Design review of an antibody Fv against dynein light chain

The target is a dynein light chain from Cafeteria roenbergensis, with this sequence: MSDTKRVRIGTAVVNISTMSPAMARQAVDLATKAVRNEFTEKEMAAAIKAGMKELHPADTWHCFVGRKFSCYVSYEDGKFIYFYLGQMGVVVFAS

The site is a mostly helical surface that mixes charged and nonpolar side chains and takes in a short connecting loop. The binder is an antibody Fv, which starts as: VH: QVQLQQPGAELVKPGASVKLSCKASGYNSKYYMFHWVKQRPGHGLEWIGEINPHNGNTNYNEKIQKKATLTADKSSSTAFMQLSSLTSEDSAVYYCARNLLGFAMKVWGAGTTVTVSS VL: DILLTQSPAILSVSPGERVSFSCRASQSVGGSVHWYQQRTNGSPRLLIKYASITVSGIPSRFSGSGSGTDFTLSINSVESEDIANYYCQQTYSDELTFGSGTKLEIK

Predicted structure:
């Protein structure tokens, strides 16, 4: 079992997640649809942030999208995910 | 605050084409999509397709004989649907709607009633 | 594509009764089902998003539930203004589909 700890949601490779399976899927689905519609990284981040707010309106959402970045953020328990779609890194969290 | 404006009615002859418009007013973000929905009298709602007004990418209902061509003019915040080779089966109300990508259609136009008659 | 089956085609109830609308998907759509009301000669109006999230401005008597393949819209005390057609919609796939609709009539 060479990759027993690799976690995937659809085509996304999850690096770190504290989200429930349902919430993680929502974040990944938003990103996947944005890539399919050929959004720029800025458009993706804006669309994912807006989408998470629509799904979870009690929370304040943030999103980073890019191929090379670092981040260190404070987030609410259970509301952080970092995943890749191909070489595109996506971070979504509530604070 | 977004509103979608559609002309009320179009009368067209069989075999002709018609170009329907849907103009968005208010804030118009690049990540909102325009959708077109057909409703024949006494029938339900039928999704025709969507267009990203920024990049022009389209996605159509593959199950329906393609009658529609979607375009958009981002400078005027207007989406267009051209219906071609019209028959009586194309007589319907055509709604435009907007959603955030992948989400529910919160904003709807009032619809354009297309009547195909000789 | 994903088929949404709504049953029954017509619901006929008395004012004040509880009513439930059924929407069944041909395959799992997670929670990506939305409910719309359309009154005679009106545009569709979004009532419930993502199976159970109420939309601002919609009366509290409306609620939604379900996930996967089976979804329900409920009105806990029907009022005369609720006479309309009700449609479910899925946005899980790239080809969006609407259900066949259920007409609500008041006896």
């Amino acid at each position: 079992m060479s990759d027993t700890k690799r976690v995937r949601i659809g085509t996304a490779v999850v690096n770190i997640s504290t989200m429930s399976p349902a919430m993680a899927r929502q974040a990944v689905d938003l990103a996947t649809k944005a890539v399919r519609n050929e959004f720029t990284e800025k458009e993706m981040a804006a669309a994912i942030k807006a989408g998470m707010k629509e799904l979870h309106p009690a929370d304040t959402w943030h999103c980073f999208v890019g191929r090379k970045f670092s981040c260190y953020v404070s987030y609410e328990d259970g509301k952080f995910i970092y995943f890749y779609l191909g070489q595109m890194g996506v971070v979504v969290f509530a604070s | 605050q977004v509103q979608l404006q559609q002309p009320g009615a179009e009368l067209v002859k069989p075999g002709a084409s018609v170009k329907l418009s849907c103009k968005a007013s208010g804030y118009n973000s690049k990540y909102y999509m325009f959708h077109w929905v057909k409703q024949r009298p006494g029938h339900g709602l039928e999704w025709i397709g969507e267009i990203n007004p920024h990049n022009g990418n389209t996605n159509y209902n593959e199950k329906i004989q393609k009658k529609a061509t979607l375009t958009a003019d981002k400078s005027s915040s207007t989406a267009f649907m051209q219906l071609s080779s019209l028959t009586s089966e194309d007589s319907a109300v055509y709604y435009c709607a907007r959603n955030l990508l992948g989400f529910a259609m919160k904003v709807w136009g009032a619809g354009t009633t297309v009547t195909v008659s000789s | 594509d994903i088929l949404l089956t709504q049953s029954p085609a017509i619901l006929s109830v008395s004012p004040g009764e509880r009513v439930s609308f059924s929407c069944r998907a041909s395959q799992s759509v997670g929670g990506s089902v939305h409910w719309y009301q359309q009154r005679t000669n009106g545009s569709p109006r979004l009532l419930i998003k993502y199976a159970s999230i109420t939309v601002s401005g919609i009366p509290s008597r409306f609620s939604g539930s379900g996930s996967g393949t089976d979804f329900t819209l409920s009105i806990n005390s029907v009022e005369s203004e609720d006479i309309a057609n009700y449609y479910c919609q899925q946005t899980y796939s790239d080809e969006l589909t609407f259900g066949s609709g259920t007409k609500l009539e008041i006896k």

Binder residues are marked heavy or light, and numbering runs sequentially along each chain, not by an antibody scheme. All structures and binding effects here are inferred by computation, not observed in experiments.

The first variant combines heavy K30R, M33F, L101Q and F103Y. At the start, heavy Lys30 lies against target Glu43, and heavy Met33 against target Asn37. In CDR-H3, Leu101 touches target Lys33, Ala34 and Phe39, while heavy Phe103 covers target Leu30, Gly51, Glu54 and Leu55. Once these changes are introduced, the predicted interaction weakens sharply, and the starting design stays. No reliable pose emerges. Adding polar groups at two nonpolar contacts is a plausible cause, though no single change can be blamed.

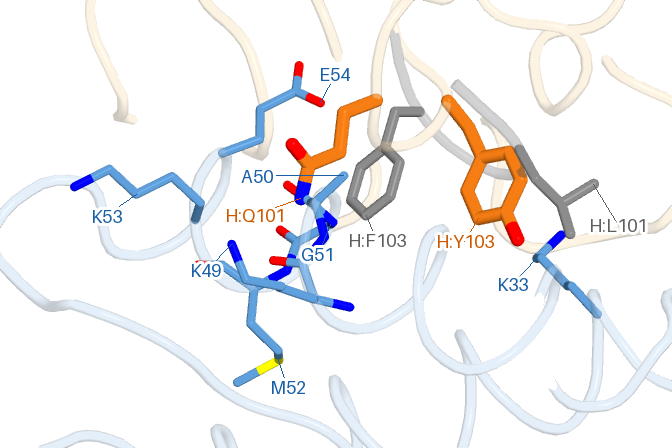
Heavy F103Y and L101Q are laid onto the earlier pose near target Lys33, Gly51 and Glu54, with old side chains gray, new ones orange and target residues blue. Dashes in these pictures mark polar contacts in a single prediction; the text goes by what most predictions agree on, which may be fewer bonds.

Heavy N55K changes a CDR-H2 asparagine that hydrogen-bonds to the backbone of target Asn37. Predicted target engagement improves relative to the starting design, and the change is kept. The lysine lies along target Phe39 and forms a salt bridge with target Glu43. Its long hydrocarbon stem and charged tip probably suit this pairing of a ring and an acid, outweighing a lost salt bridge between light Lys49 and target Glu54.

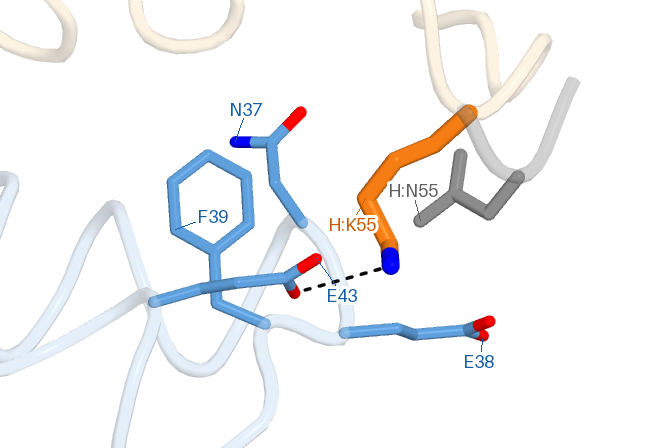
Heavy N55K is shown with target Asn37, Glu38, Phe39 and Glu43.

Next come heavy Y31T and M33Q with light G30A and Y92L. Heavy Tyr31, in CDR-H1, rests on target Phe39, Ala46 and Ala47, and heavy Met33 on target Asn37. Light Gly30 only grazes target Arg25, as light Tyr92 does target Gly10 and Arg36. In this variant, predicted recognition is poorer than in the best design so far, and the changes are dropped. Heavy Gln33 hydrogen-bonds to target Asn37 and both new light residues reach target Arg25, but heavy Thr31 retains only target Phe39. Uncovering the two alanines may cost more than the new contacts return.

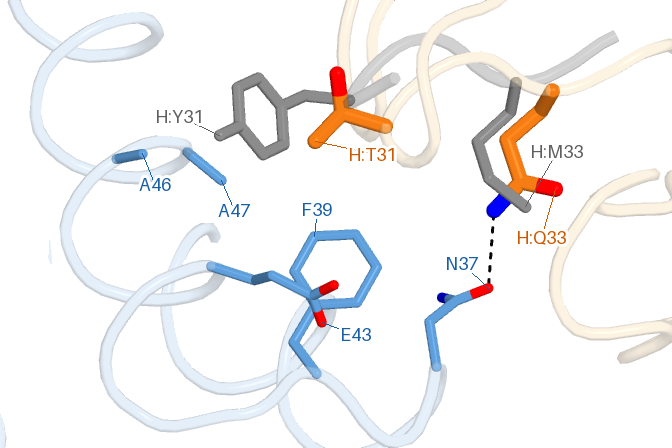
Heavy Y31T and M33Q are shown with target Asn37, Phe39, Ala46 and Ala47.

Heavy G102I adds a branched side chain where CDR-H3 just brushes target Lys33. Once it is introduced, the predicted interaction persists essentially unaltered, and glycine stays. The isoleucine contacts target Asp29, Leu30 and Lys33, and new polar links form elsewhere, but the backbones of light Thr91 and Ser93 lose their hydrogen bonds to target Lys33. Gains and losses appear to cancel.

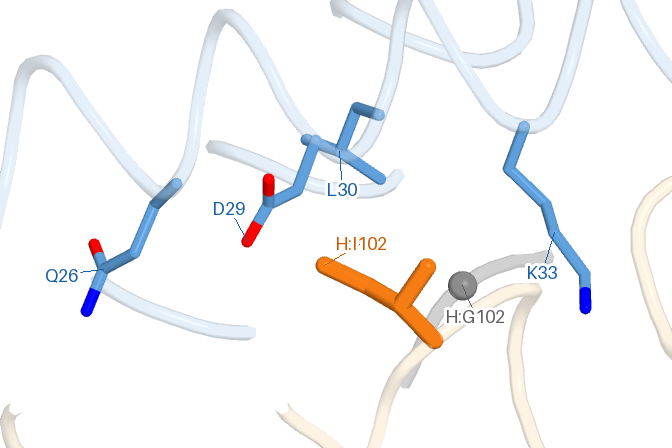
Heavy G102I is shown with target Gln26, Asp29, Leu30 and Lys33.

Heavy L101R is paired with light K49D. The leucine sits among target Lys33, Ala34 and Phe39, while the lysine, a framework residue, touches target Leu55 and hydrogen-bonds to the backbone of target Glu54. The computed effect is a large drop in engagement, and neither change is kept. The complex cannot be modelled with confidence. Charge repulsion could contribute at either position, since arginine would approach target Lys33 and aspartate would approach target Glu54.

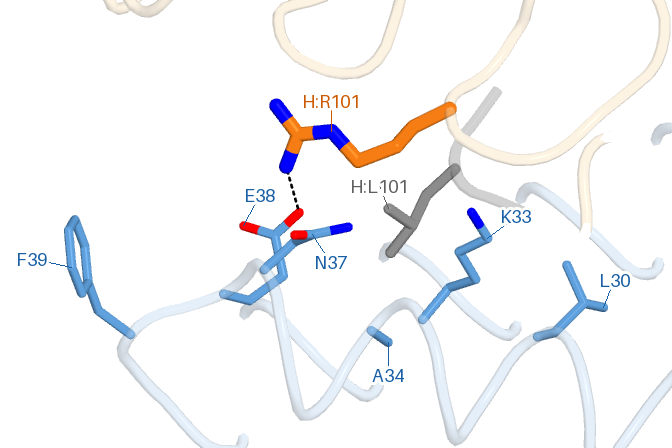
Heavy L101R is shown with target Leu30, Lys33, Ala34 and Phe39.

Heavy N52Y replaces a CDR-H2 residue at the edge of target Phe39. In this variant, predicted recognition about equals that of the best design so far, so asparagine remains. The tyrosine settles against the phenylalanine, but the added contact brings no evident benefit.

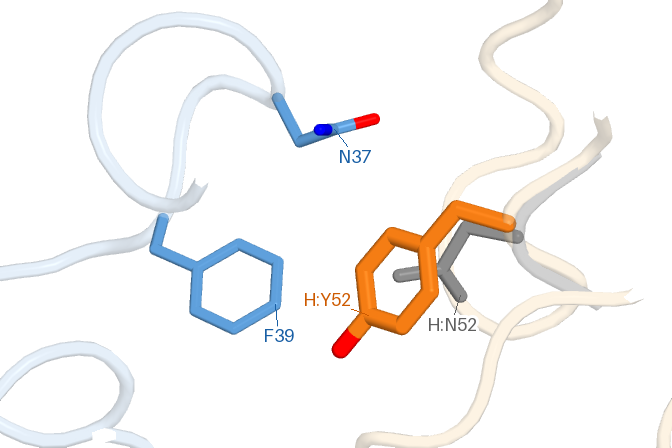
Heavy N52Y is shown with target Asn37 and Phe39.

Heavy Y32W enlarges a CDR-H1 ring that scarcely reaches target Glu54. With the tryptophan in place, the modelled interaction stays much as it was, and the change is not adopted. The new ring finds no lasting contact, which suggests that this position is peripheral to the interface.

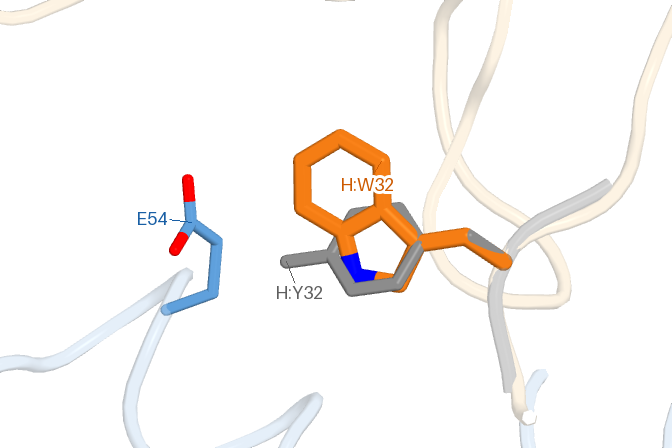
Heavy Y32W is shown with target Glu54.

Heavy Y31G comes with light S32T. The tyrosine spans target Phe39, Ala46 and Ala47, and the CDR-L1 serine hydrogen-bonds to target Asp29. Predicted engagement is greatly reduced relative to the best design so far, and both changes are discarded. There is no dependable pose to inspect. Removing the whole aromatic side chain seems the likelier cause, although the threonine's share is unknown.

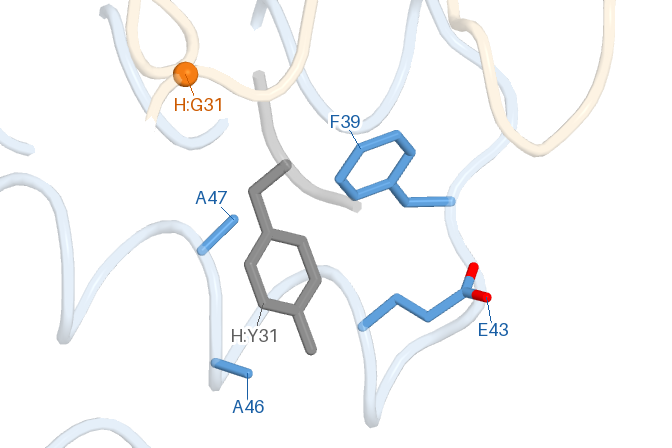
Heavy Y31G is laid onto the earlier pose beside target Phe39, Glu43, Ala46 and Ala47.

Heavy F103L alters the CDR-H3 residue that covers target Leu30, Gly51, Glu54 and Leu55. In this variant, predicted recognition improves over the best design so far, and the change joins heavy N55K. Leucine touches the same residues, so the contacts alone do not explain the gain. A smaller, still nonpolar side chain may fit more comfortably between the target's two leucines.

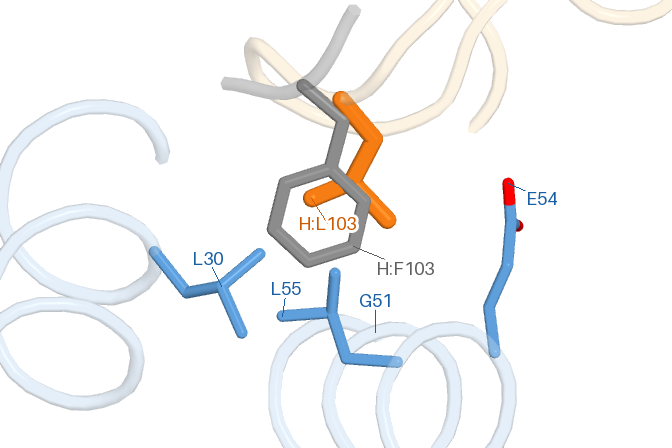
Heavy F103L is shown with target Leu30, Gly51, Glu54 and Leu55.

Light G30L and Y92F change CDR-L1 and CDR-L3 together. The glycine now has no stable contact, and the tyrosine only skims target Arg25, Lys33 and Arg36. Once the pair is introduced, the predicted interaction strengthens, and both are carried forward. Light Leu30 leans on target Arg25, the backbone of light Phe92 hydrogen-bonds to target Arg36, and light Tyr50 gains contact with target Asp29. Nonpolar contact along the stem of target Arg25 may help, but the credit cannot be divided between the changes.

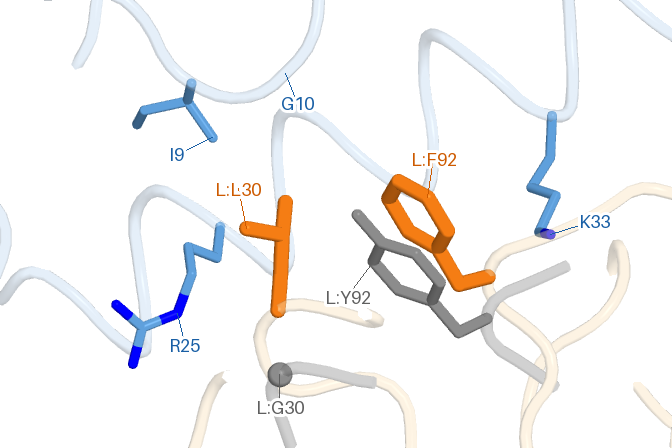
Light Y92F and G30L are shown with target Ile9, Gly10, Arg25 and Lys33.

Heavy L100F puts a ring in place of a CDR-H3 leucine that touches target Ala50 and Glu54. Its computed effect is reduced engagement, so leucine stays. The phenylalanine lies over target Ala47, Ala50 and Gly51 and gives up target Glu54. The contacts offer no clear explanation, though a rigid ring may be awkward to seat with the surrounding loops as they are.

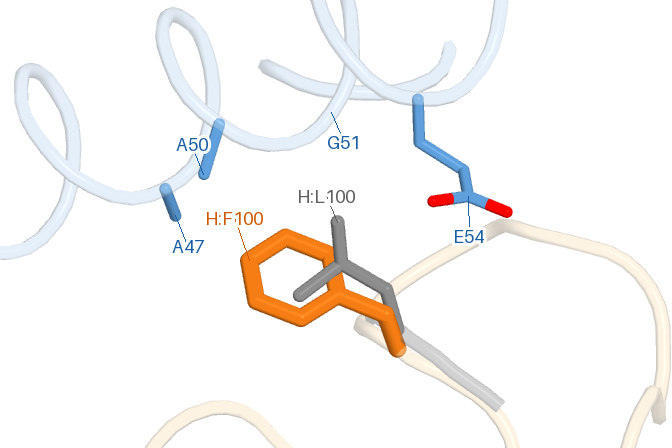
Heavy L100F is shown with target Ala47, Ala50, Gly51 and Glu54.

Heavy N52Y returns on the updated design, where the asparagine still makes only glancing contact with target Phe39. In this variant, predicted recognition is poorer than in the best design so far, and the change is set aside. The tyrosine meets target Asn37 and Phe39, and hydrogen bonds appear elsewhere, but heavy Lys55 leaves target Phe39 and light Tyr50 leaves target Asp29. A ring that was neutral earlier may now displace useful contacts.

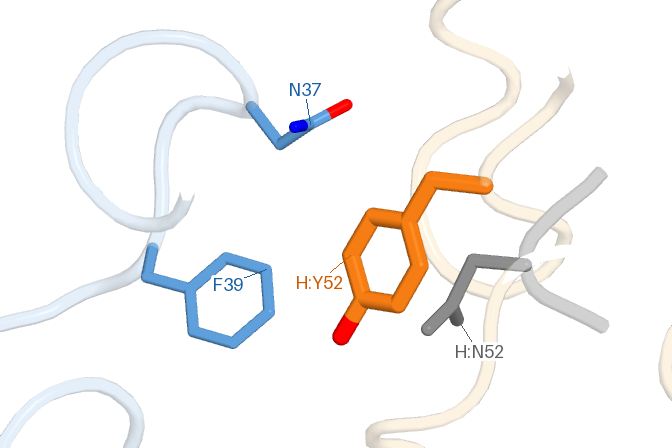
Heavy N52Y is shown beside target Asn37 and Phe39.

Another variant combines heavy Y31S, H54R and N99S with light I53M. Heavy Tyr31 contacts target Phe39, Glu43, Ala46 and Ala47, heavy His54 and Asn99 have no consistent target partner, and light Ile53, in CDR-L2, touches target Leu55. Once these changes are made, the predicted interaction weakens greatly, and none is retained. Heavy Arg54 forms a salt bridge with target Glu38, light Met53 keeps target Leu55, and heavy Ser99 remains unengaged. Heavy Ser31, however, hardly reaches the surface, and heavy Leu100 loses target Ala50. Loss of the tyrosine is again the main suspect.

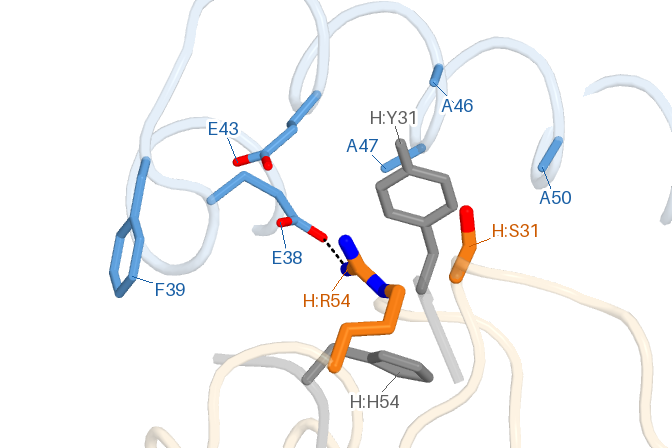
Heavy Y31S and H54R are shown with target Glu38, Phe39, Glu43, Ala46, Ala47 and Ala50.

Light S32A removes the hydroxyl from a serine that by now only brushes target Asp29. Expected engagement is comparable to that of the best design so far, and serine stays. The alanine makes no persistent contact, so the hydroxyl seems to contribute little in this design.

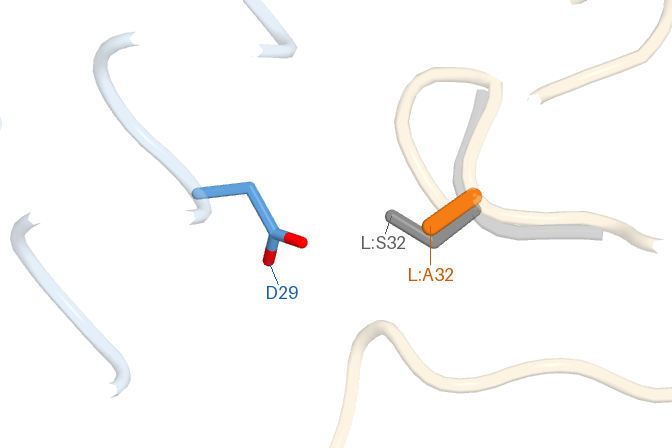
Light S32A is shown with target Asp29.

Heavy N52S, L100F and G102I are combined with light I53M. Beforehand, heavy Asn52 and Gly102 graze target Phe39 and Lys33 respectively, heavy Leu100 touches target Ala50 and Glu54, and light Ile53 touches target Leu55. In this variant, predicted recognition improves over the best design so far, and all four changes are kept. Heavy Ser52 meets target Asn37, heavy Phe100 covers target Ala47 and Ala50, and heavy Ile102 lies across target Asp29, Leu30 and Lys33. Light Met53 stays on target Leu55.

The pose also shifts. Heavy Lys55 gives up target Phe39 and Glu43, and heavy Lys30 takes up both. Heavy Tyr31 leaves target Ala46 and gains a hydrogen bond to the backbone of target Glu43. Since heavy L100F alone is unfavorable and heavy G102I alone is neutral on an earlier design, the gain may depend on the combination, perhaps because the shifted pose accommodates the larger side chains.

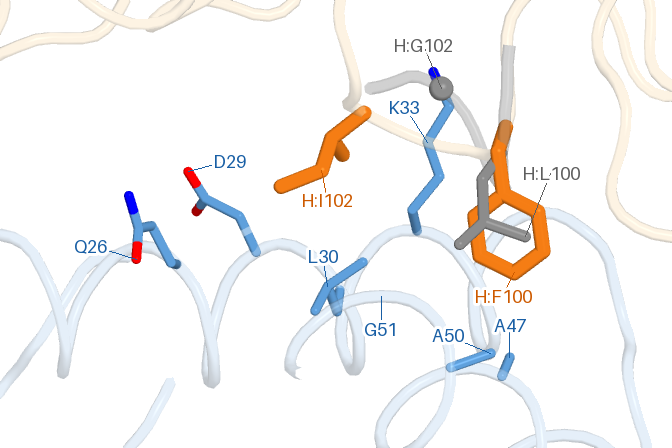
Heavy L100F and G102I are shown with target Asp29, Leu30, Lys33, Ala47 and Ala50.

This variant is the best design overall, with a confidently modelled interface and predicted binding far better than at the start. It carries heavy N52S, N55K, L100F, G102I and F103L with light G30L, I53M and Y92F: VH: QVQLQQPGAELVKPGASVKLSCKASGYNSKYYMFHWVKQRPGHGLEWIGEISPHKGNTNYNEKIQKKATLTADKSSSTAFMQLSSLTSEDSAVYYCARNFLILAMKVWGAGTTVTVSS VL: DILLTQSPAILSVSPGERVSFSCRASQSVLGSVHWYQQRTNGSPRLLIKYASMTVSGIPSRFSGSGSGTDFTLSINSVESEDIANYYCQQTFSDELTFGSGTKLEIK

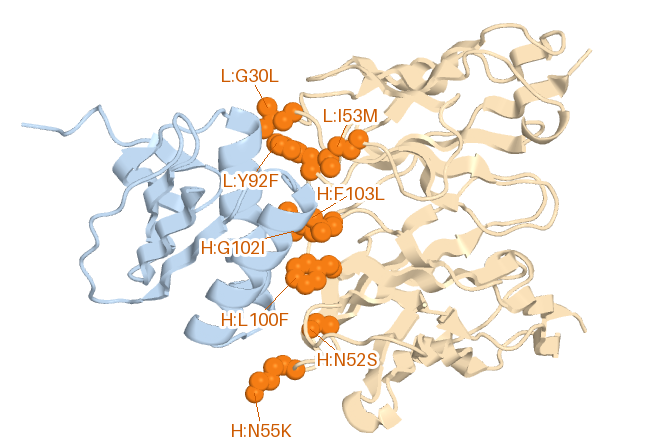
The whole final complex is shown with the target pale blue, the binder pale orange and the side chains that differ from the start as orange spheres.

For this target, the predictions favor a nonpolar CDR-H3 laid across the helices. Heavy 101 suits leucine beside target Leu30 and Lys33, and heavy 103 prefers leucine to phenylalanine beside target Leu55. Extra bulk at heavy 100 and 102 is favored only as part of a combined change. Tyrosine at heavy 31, over target Phe39 and Ala47, appears worth preserving: every variant that shrinks it fares worse, though each carries other changes too. Light Leu30 and Phe92 are favored as a pair near target Arg25.

Around this core, the predictions favor complementary charges. Lysine suits heavy 55, near target Glu38 and Glu43, and the final model pairs heavy Lys30 with target Glu43, heavy Glu50 with target Lys33, light Lys49 with target Glu54, and light Asp94 with target Arg36. On the evidence of combined changes, the things to avoid are polar or charged residues at heavy 101 and an acid at light 49. Tryptophan at heavy 32 brings no predicted gain, and tyrosine at heavy 52 is neutral at best despite its added contact.